Interviewer: The target is a signal transduction histidine kinase dimerisation/phosphoacceptor domain-containing protein from Chloroflexota.

Its sequence is: MPDRTREEWQQRFQEAPDEELIRLLVHDLRGPLTGLISATRLLSTEQTNAEQIRELGQILHRAAHNMELILEAVLEQDRSRRSHLPDDHA

The starting minibinder is: MSRREREERFRRFAEAVLRATQDFMRSLSEIERSANGSIEIKKELILSAYREFRRRIVEAARQ

Here is the predicted structure of the unmutated complex.
């Protein structure tokens, strides 16, 4: 399955209702976190050669990059929504 | 806890995890570029970087 682009992550969180941002963040981080856990488990329990270590390192980097995009999109949306909301003075 | 307080804790958590993620990516890039050493050293460095990253996520979640 191809990874989402930065723009696709941005659109997903822009379209989300405010009350869903936390739930979507937790949900969307699960995939990359599973990738990190799986790749590190293979590194720690498998006899690996230099090519395999390089490949697993690249998998770790890609999963972490996906986490970065998700987190940046959520934080960007949080900043944008705060700039457009009325003051919460009651 | 107020809505504003929940939103600020969420933001602080997301920012902390983002920083930890960026540091982890930097560590992985440095390990890959390193001319050091045996396969076993690179494997240990990657696993060590991951343990530090995980520690920071857990710490951020406890804030």
């Amino acid at each position: 399955m191809p990874d989402r682009t930065r723009e696709e992550w941005q659109q997903r969180f822009q379209e989300a209702p405010d009350e869903e941002l936390i739930r979507l963040l937790v949900h969307d981080l699960r995939g990359p976190l599973t990738g990190l856990i799986s790749a590190t488990r293979l590194l720690s329990t498998e006899q690996t050669n230099a090519e395999q270590i390089r490949e697993l390192g690249q998998i770790l980097h890609r999963a972490a990059h996906n986490m970065e995009l998700i987190l940046e999109a959520v934080l960007e949306q949080d900043r944008s929504r705060r700039s457009h909301l009325p003051d919460d003075h009651a | 806890m107020s809505r504003r307080e929940r939103e600020e804790r969420f933001r602080r958590f997301a920012e902390a995890v983002l920083r930890a993620t960026q540091d982890f990516m930097r560590s992985l890039s440095e390990i890959e570029r390193s001319a050091n050493g045996s396969i076993e050293i690179k494997k240990e460095l990657i696993l060590s970087a991951y343990r530090e990253f995980r520690r920071r996520i857990v710490e951020a979640a406890r804030q």

All structures and binding outcomes here are computed predictions, not measurements.

Does the V17Y/T21R variant bind more tightly than the starting design?

Designer: No, predicted binding is far weaker. Binder V17 rests on target L71, and T21 on target A64 and E68. The larger side chains may not fit, but the variant has no reliable pose to confirm that. The starting design stays the parent until a variant beats it.

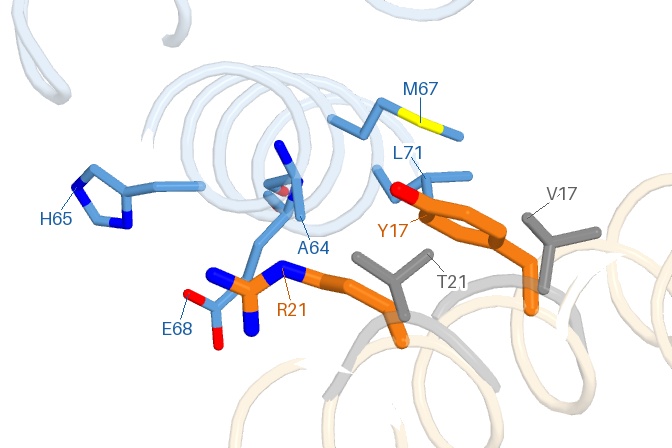
V17Y/T21R is overlaid on the parent's pose, with old side chains gray, new ones orange, and target residues including A64, E68 and L71 blue. Dashes in these pictures mark polar contacts in a single prediction; some don't hold up in repeat predictions, and the text doesn't count them.

Interviewer: Does the binder bind better with M25I/I39W?

Designer: No, it is predicted to bind worse, and in a different pose. Binder residue 25 leaves target H61, A64, H65 and E68 for L33. Residue 39 leaves target N49, A50 and I53 for L21, I22, V74 and a hydrogen bond to D78.

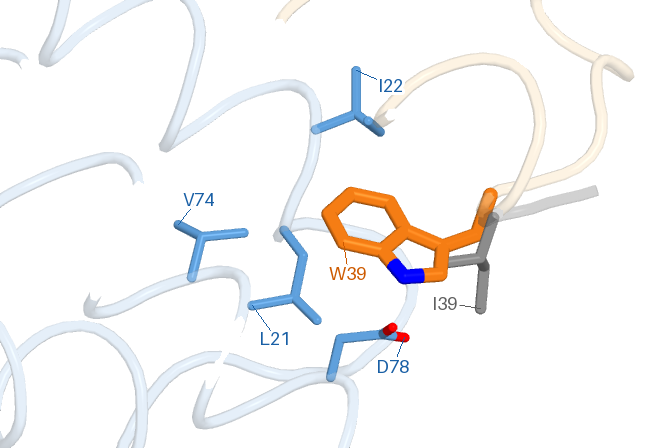
I39W appears by target L21, I22, V74 and D78, with the parent overlaid on the variant's pose.

Interviewer: Would R4S/T21L help or hurt?

Designer: Hurt, according to the prediction. Binder position 4 makes no steady contact either way. Leucine at 21 keeps target A64 but trades E68 for M67, while binder Q22 loses its packing on E68 and F53 on M67. The leucine may crowd its neighbours.

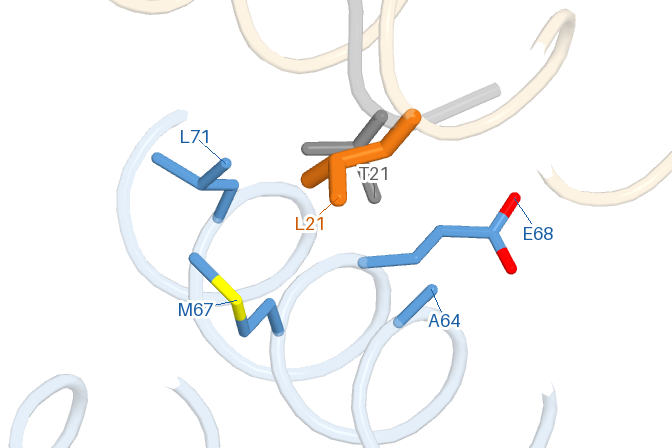
T21L is shown with target A64, M67, E68 and L71.

Interviewer: Does M25N/I39W improve complementarity?

Designer: No, modelled binding worsens greatly. Asparagine keeps target A64 and hydrogen-bonds to E68, but lacks methionine's contacts with H61 and H65, perhaps being too short. Tryptophan exchanges target N49 for R54. Binder Q22 also loses its hydrogen bond to target E68.

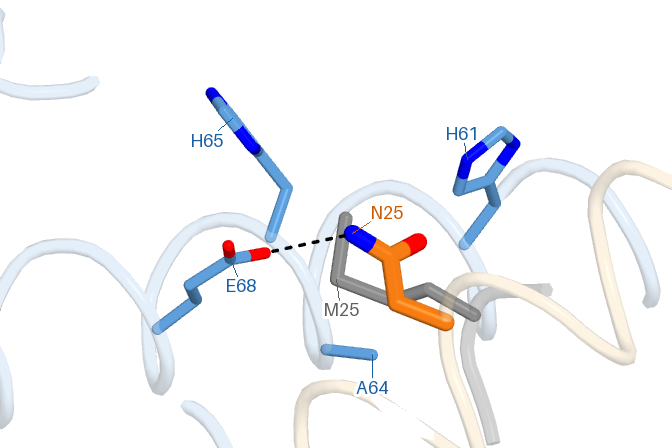
M25N is shown with target H61, A64, H65 and E68.

Interviewer: Is F10M/I39F likely to harm binding?

Designer: Yes, severe harm is predicted, and the binder docks differently. Its residue 10 moves from target I22, L25 and V74 to I53, while residue 39 goes from the I53 region to L21, I22 and D78. F10 may help anchor the original pose on that hydrophobic patch.

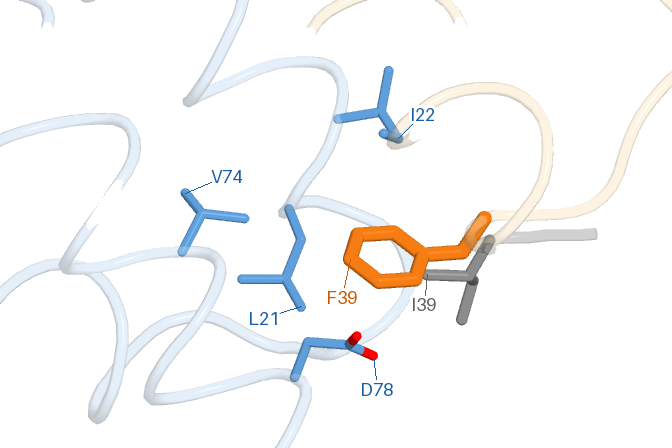
I39F appears by target L21, I22 and D78, with the parent overlaid on the variant's pose.

Interviewer: Does A14V/L18M bind more tightly than the parent?

Designer: No, computed binding is much weaker. Valine adds target L71 to alanine's contact with L75. Methionine keeps leucine's contacts with target L71, E72 and L75 but loses E68. These modest changes don't explain so large a drop.

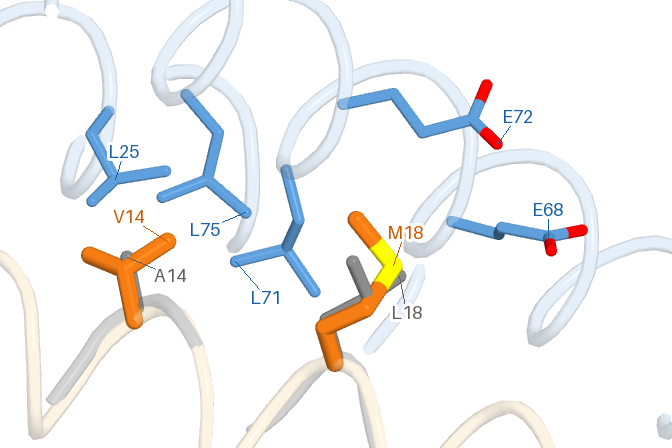
A14V/L18M is shown with target E68, L71, E72 and L75.

Interviewer: Is binding better with A14M/F24M?

Designer: No, it is predicted to be far worse. The pose shifts, with binder residue 14 reaching target V74 as well as L75, and residue 24 moving from target A64 to L36. A long side chain at 14 might push the helix aside, though neither replacement is isolated.

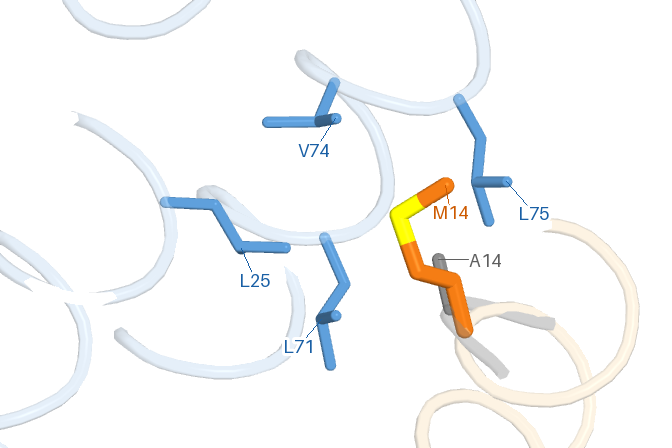
A14M is shown with target L25, L71, V74 and L75.

Interviewer: Would R11K/A14G help or hurt the interaction?

Designer: It is expected to hurt. Binder R11 forms a salt bridge with target D78, whereas lysine, in a different pose, has no steady partner. Residue 14 leaves target L75 and only grazes T40 and L56. Glycine may also loosen the helix.

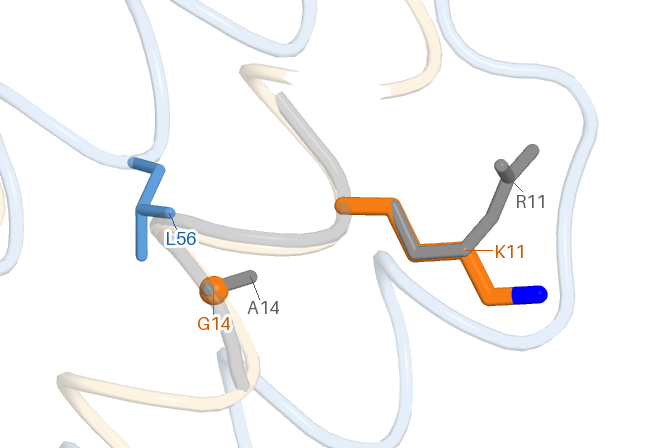
R11K/A14G appears with target L56, the parent overlaid on the variant's pose.

Interviewer: Does F24M/Y50M improve the fit?

Designer: No, predicted binding worsens sharply. Binder residue 24 keeps target A64 and adds L36, and residue 50 keeps target T40 and adds L60, but binder M25 loses target H61. Flexible methionines may pack less snugly than aromatic rings, despite touching more residues.

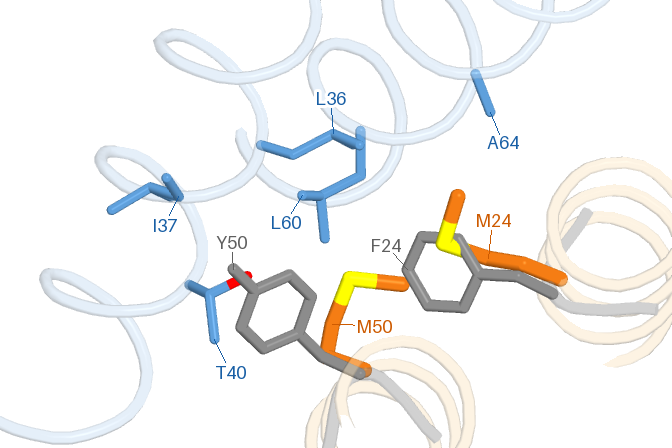
F24M/Y50M is shown with target L36, T40, L60 and A64.

Interviewer: Is L28Q/K43W likely to be harmful?

Designer: Yes, the prediction is far worse. Binder L28 lies against target L60 and H61, while K43 touches target L43 and I53 and hydrogen-bonds to T48 and the E46 backbone. Glutamine could weaken the packing and tryptophan disrupt those bonds, but the variant cannot be placed with confidence.

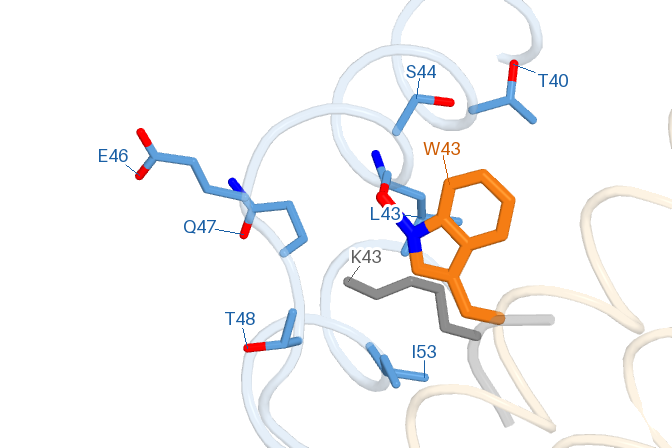
K43W is shown with target L43, E46, T48 and I53.

Interviewer: Does the A14S/I39H variant bind more tightly?

Designer: Yes, predicted binding is tighter, and this becomes the parent. Serine touches target L75 just as alanine does. Histidine touches only target A50, where isoleucine also reaches N49 and I53. A more polar residue may suit that loop edge, but the contacts don't explain the gain or show which replacement supplies it.

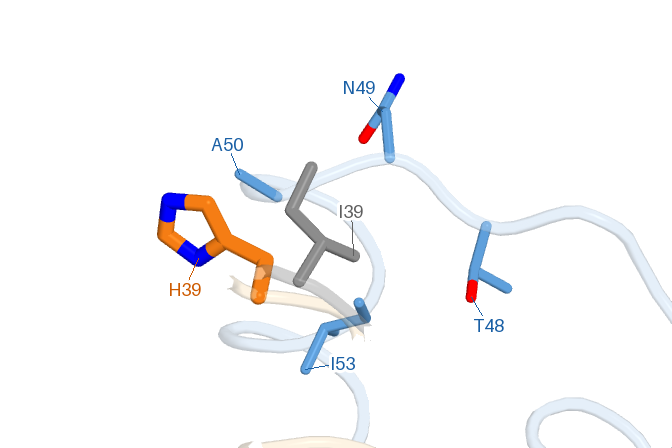
I39H is shown with target T48, N49, A50 and I53.

Interviewer: Does this parent bind better with L28F/L47I?

Designer: No, it is computed to bind much worse. Binder residue 28 keeps target H61 but swaps L60 for G57. Residue 47 keeps target L43 but loses T40 and S44, and binder I46 loses L43. Shape seems to matter here, beyond hydrophobicity.

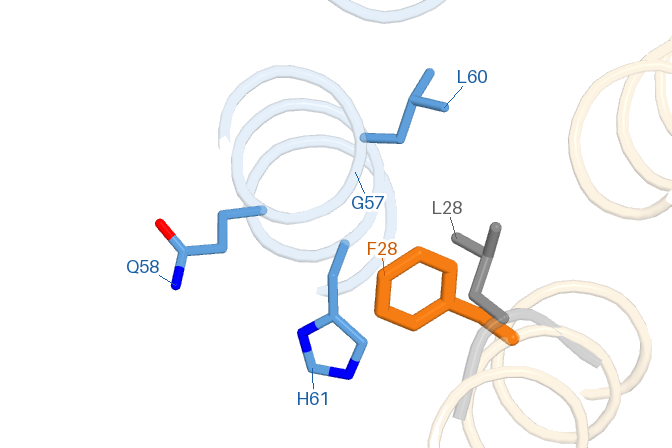
L28F is shown with target G57, Q58, L60 and H61.

Interviewer: Would E7N/M25Y help or hurt?

Designer: It is predicted to hurt badly. Binder position 7 has no steady partner before or after. Tyrosine keeps target H61, A64 and H65 but loses methionine's contact with E68. Binder K43 and I46 also lose contacts with target E46 and L43, respectively, so the ring may disturb how the binder sits.

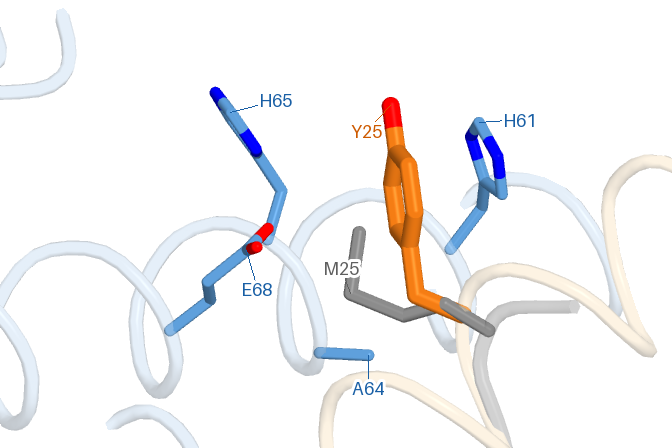
M25Y is shown with target H61, A64, H65 and E68.

Interviewer: Does M25F/E40G improve complementarity?

Designer: No, modelled binding falls steeply. Phenylalanine, like tyrosine, loses target E68, suggesting that rings suit this position poorly. However, glycine removes binder E40's faint contact with target T48 and could destabilise the second helix, so either replacement may contribute.

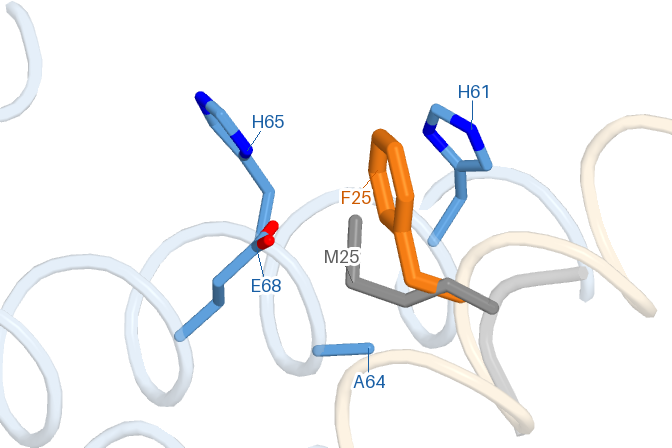
M25F is shown with target H61, A64, H65 and E68.

Interviewer: Is S14V/I57L likely to harm binding?

Designer: No, it is predicted to be about neutral, and the parent stays. Valine keeps target L75 and adds L71, while binder L18 loses L75. Residue 57 only brushes target L33 either way. This hints that L18M is the trouble in A14V/L18M, although the backgrounds differ.

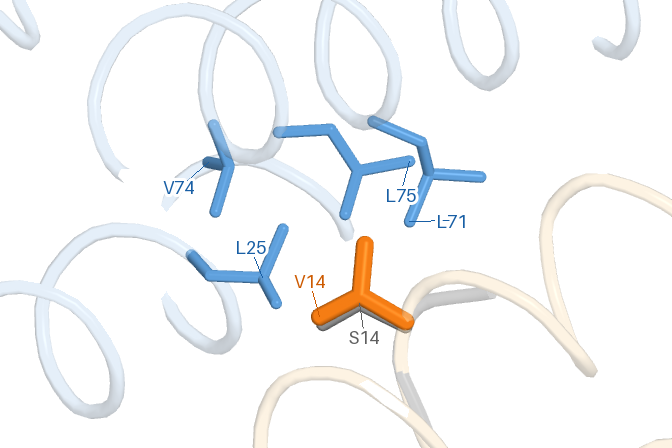
S14V is shown with target L25, L71, V74 and L75.

Interviewer: Does S14T/L47P bind more tightly than the parent?

Designer: No, expected binding is weaker. Threonine touches target L71 and L75, as the tolerated valine does. Proline only skims target T40, L43 and S44, where leucine packs. It also tends to break helices, making it the likelier cause.

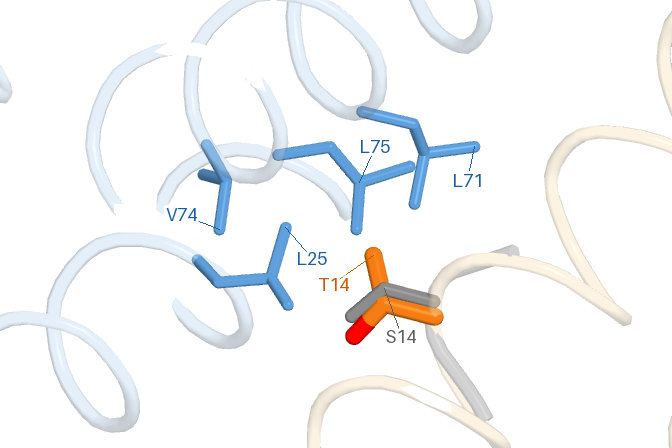
S14T is shown with target L25, L71, V74 and L75.

Interviewer: Does the binder bind better with T21S/M25R?

Designer: Yes, predicted binding is better, and both replacements are kept. Where threonine simply packs, serine hydrogen-bonds to target E68 and the backbone of A64. Arginine retains methionine's contacts with target H61, A64, H65 and E68 and adds a salt bridge to E68. Binder Q22 now bonds to E68 through its backbone, F24 gains target L60, and L18 loses target L75. Giving E68 polar partners plausibly helps, though neither replacement can take sole credit.

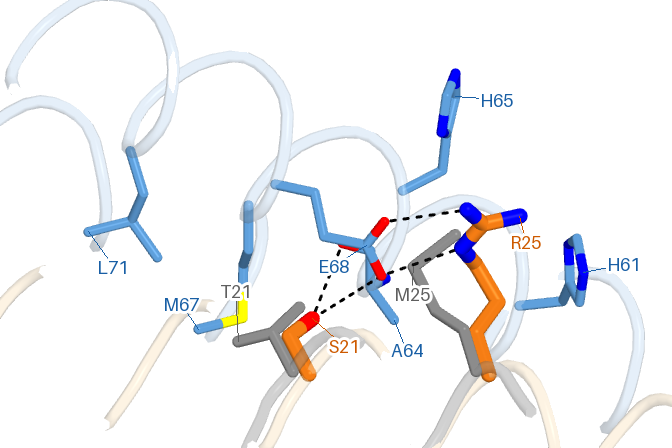
T21S/M25R is shown with target H61, A64, H65 and E68.

Interviewer: Which design is best overall?

Designer: The one carrying A14S/T21S/M25R/I39H, which has a confidently modelled interface and is predicted to bind far better than the start.

Its sequence is: MSRREREERFRRFSEAVLRASQDFRRSLSEIERSANGSHEIKKELILSAYREFRRRIVEAARQ

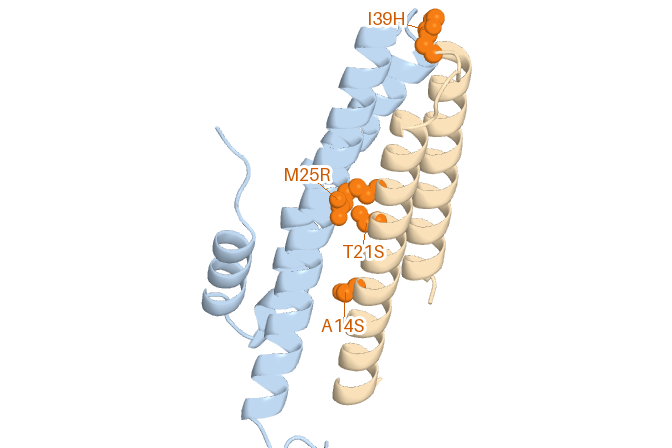
The whole complex shows the target in pale blue and the binder in pale orange, with the A14S/T21S/M25R/I39H side chains as orange spheres.

Interviewer: What does this target want from a binder?

Designer: The predictions favor hydrophobic packing from two helices, with polar partners for the target's acidic residues. On the binder's first helix, F10 covers target I22, L25 and V74, V17 and L18 meet target L71, and F24 and L28 meet target L60. Binder R11 pairs with target D78, while a small hydrogen-bonding S21 and a long, positive R25 engage target E68. Position 14 suits a fairly small residue, such as serine or valine.

On the second helix, the favored design puts H39 near target A50 and has K43 hydrogen-bonding to the target backbone. Binder I46, L47, Y50 and F53 cover the surface formed by target L36, T40, L43 and M67.

The predictions disfavor variants with bulk at 21, rings or shorter side chains at 25, large hydrophobic rings at 39, methionine in place of interface aromatics, or glycine or proline within the helices. They also favor keeping the leucines at 18, 28 and 47. Since the replacements all come in pairs, each single-position preference remains an inference.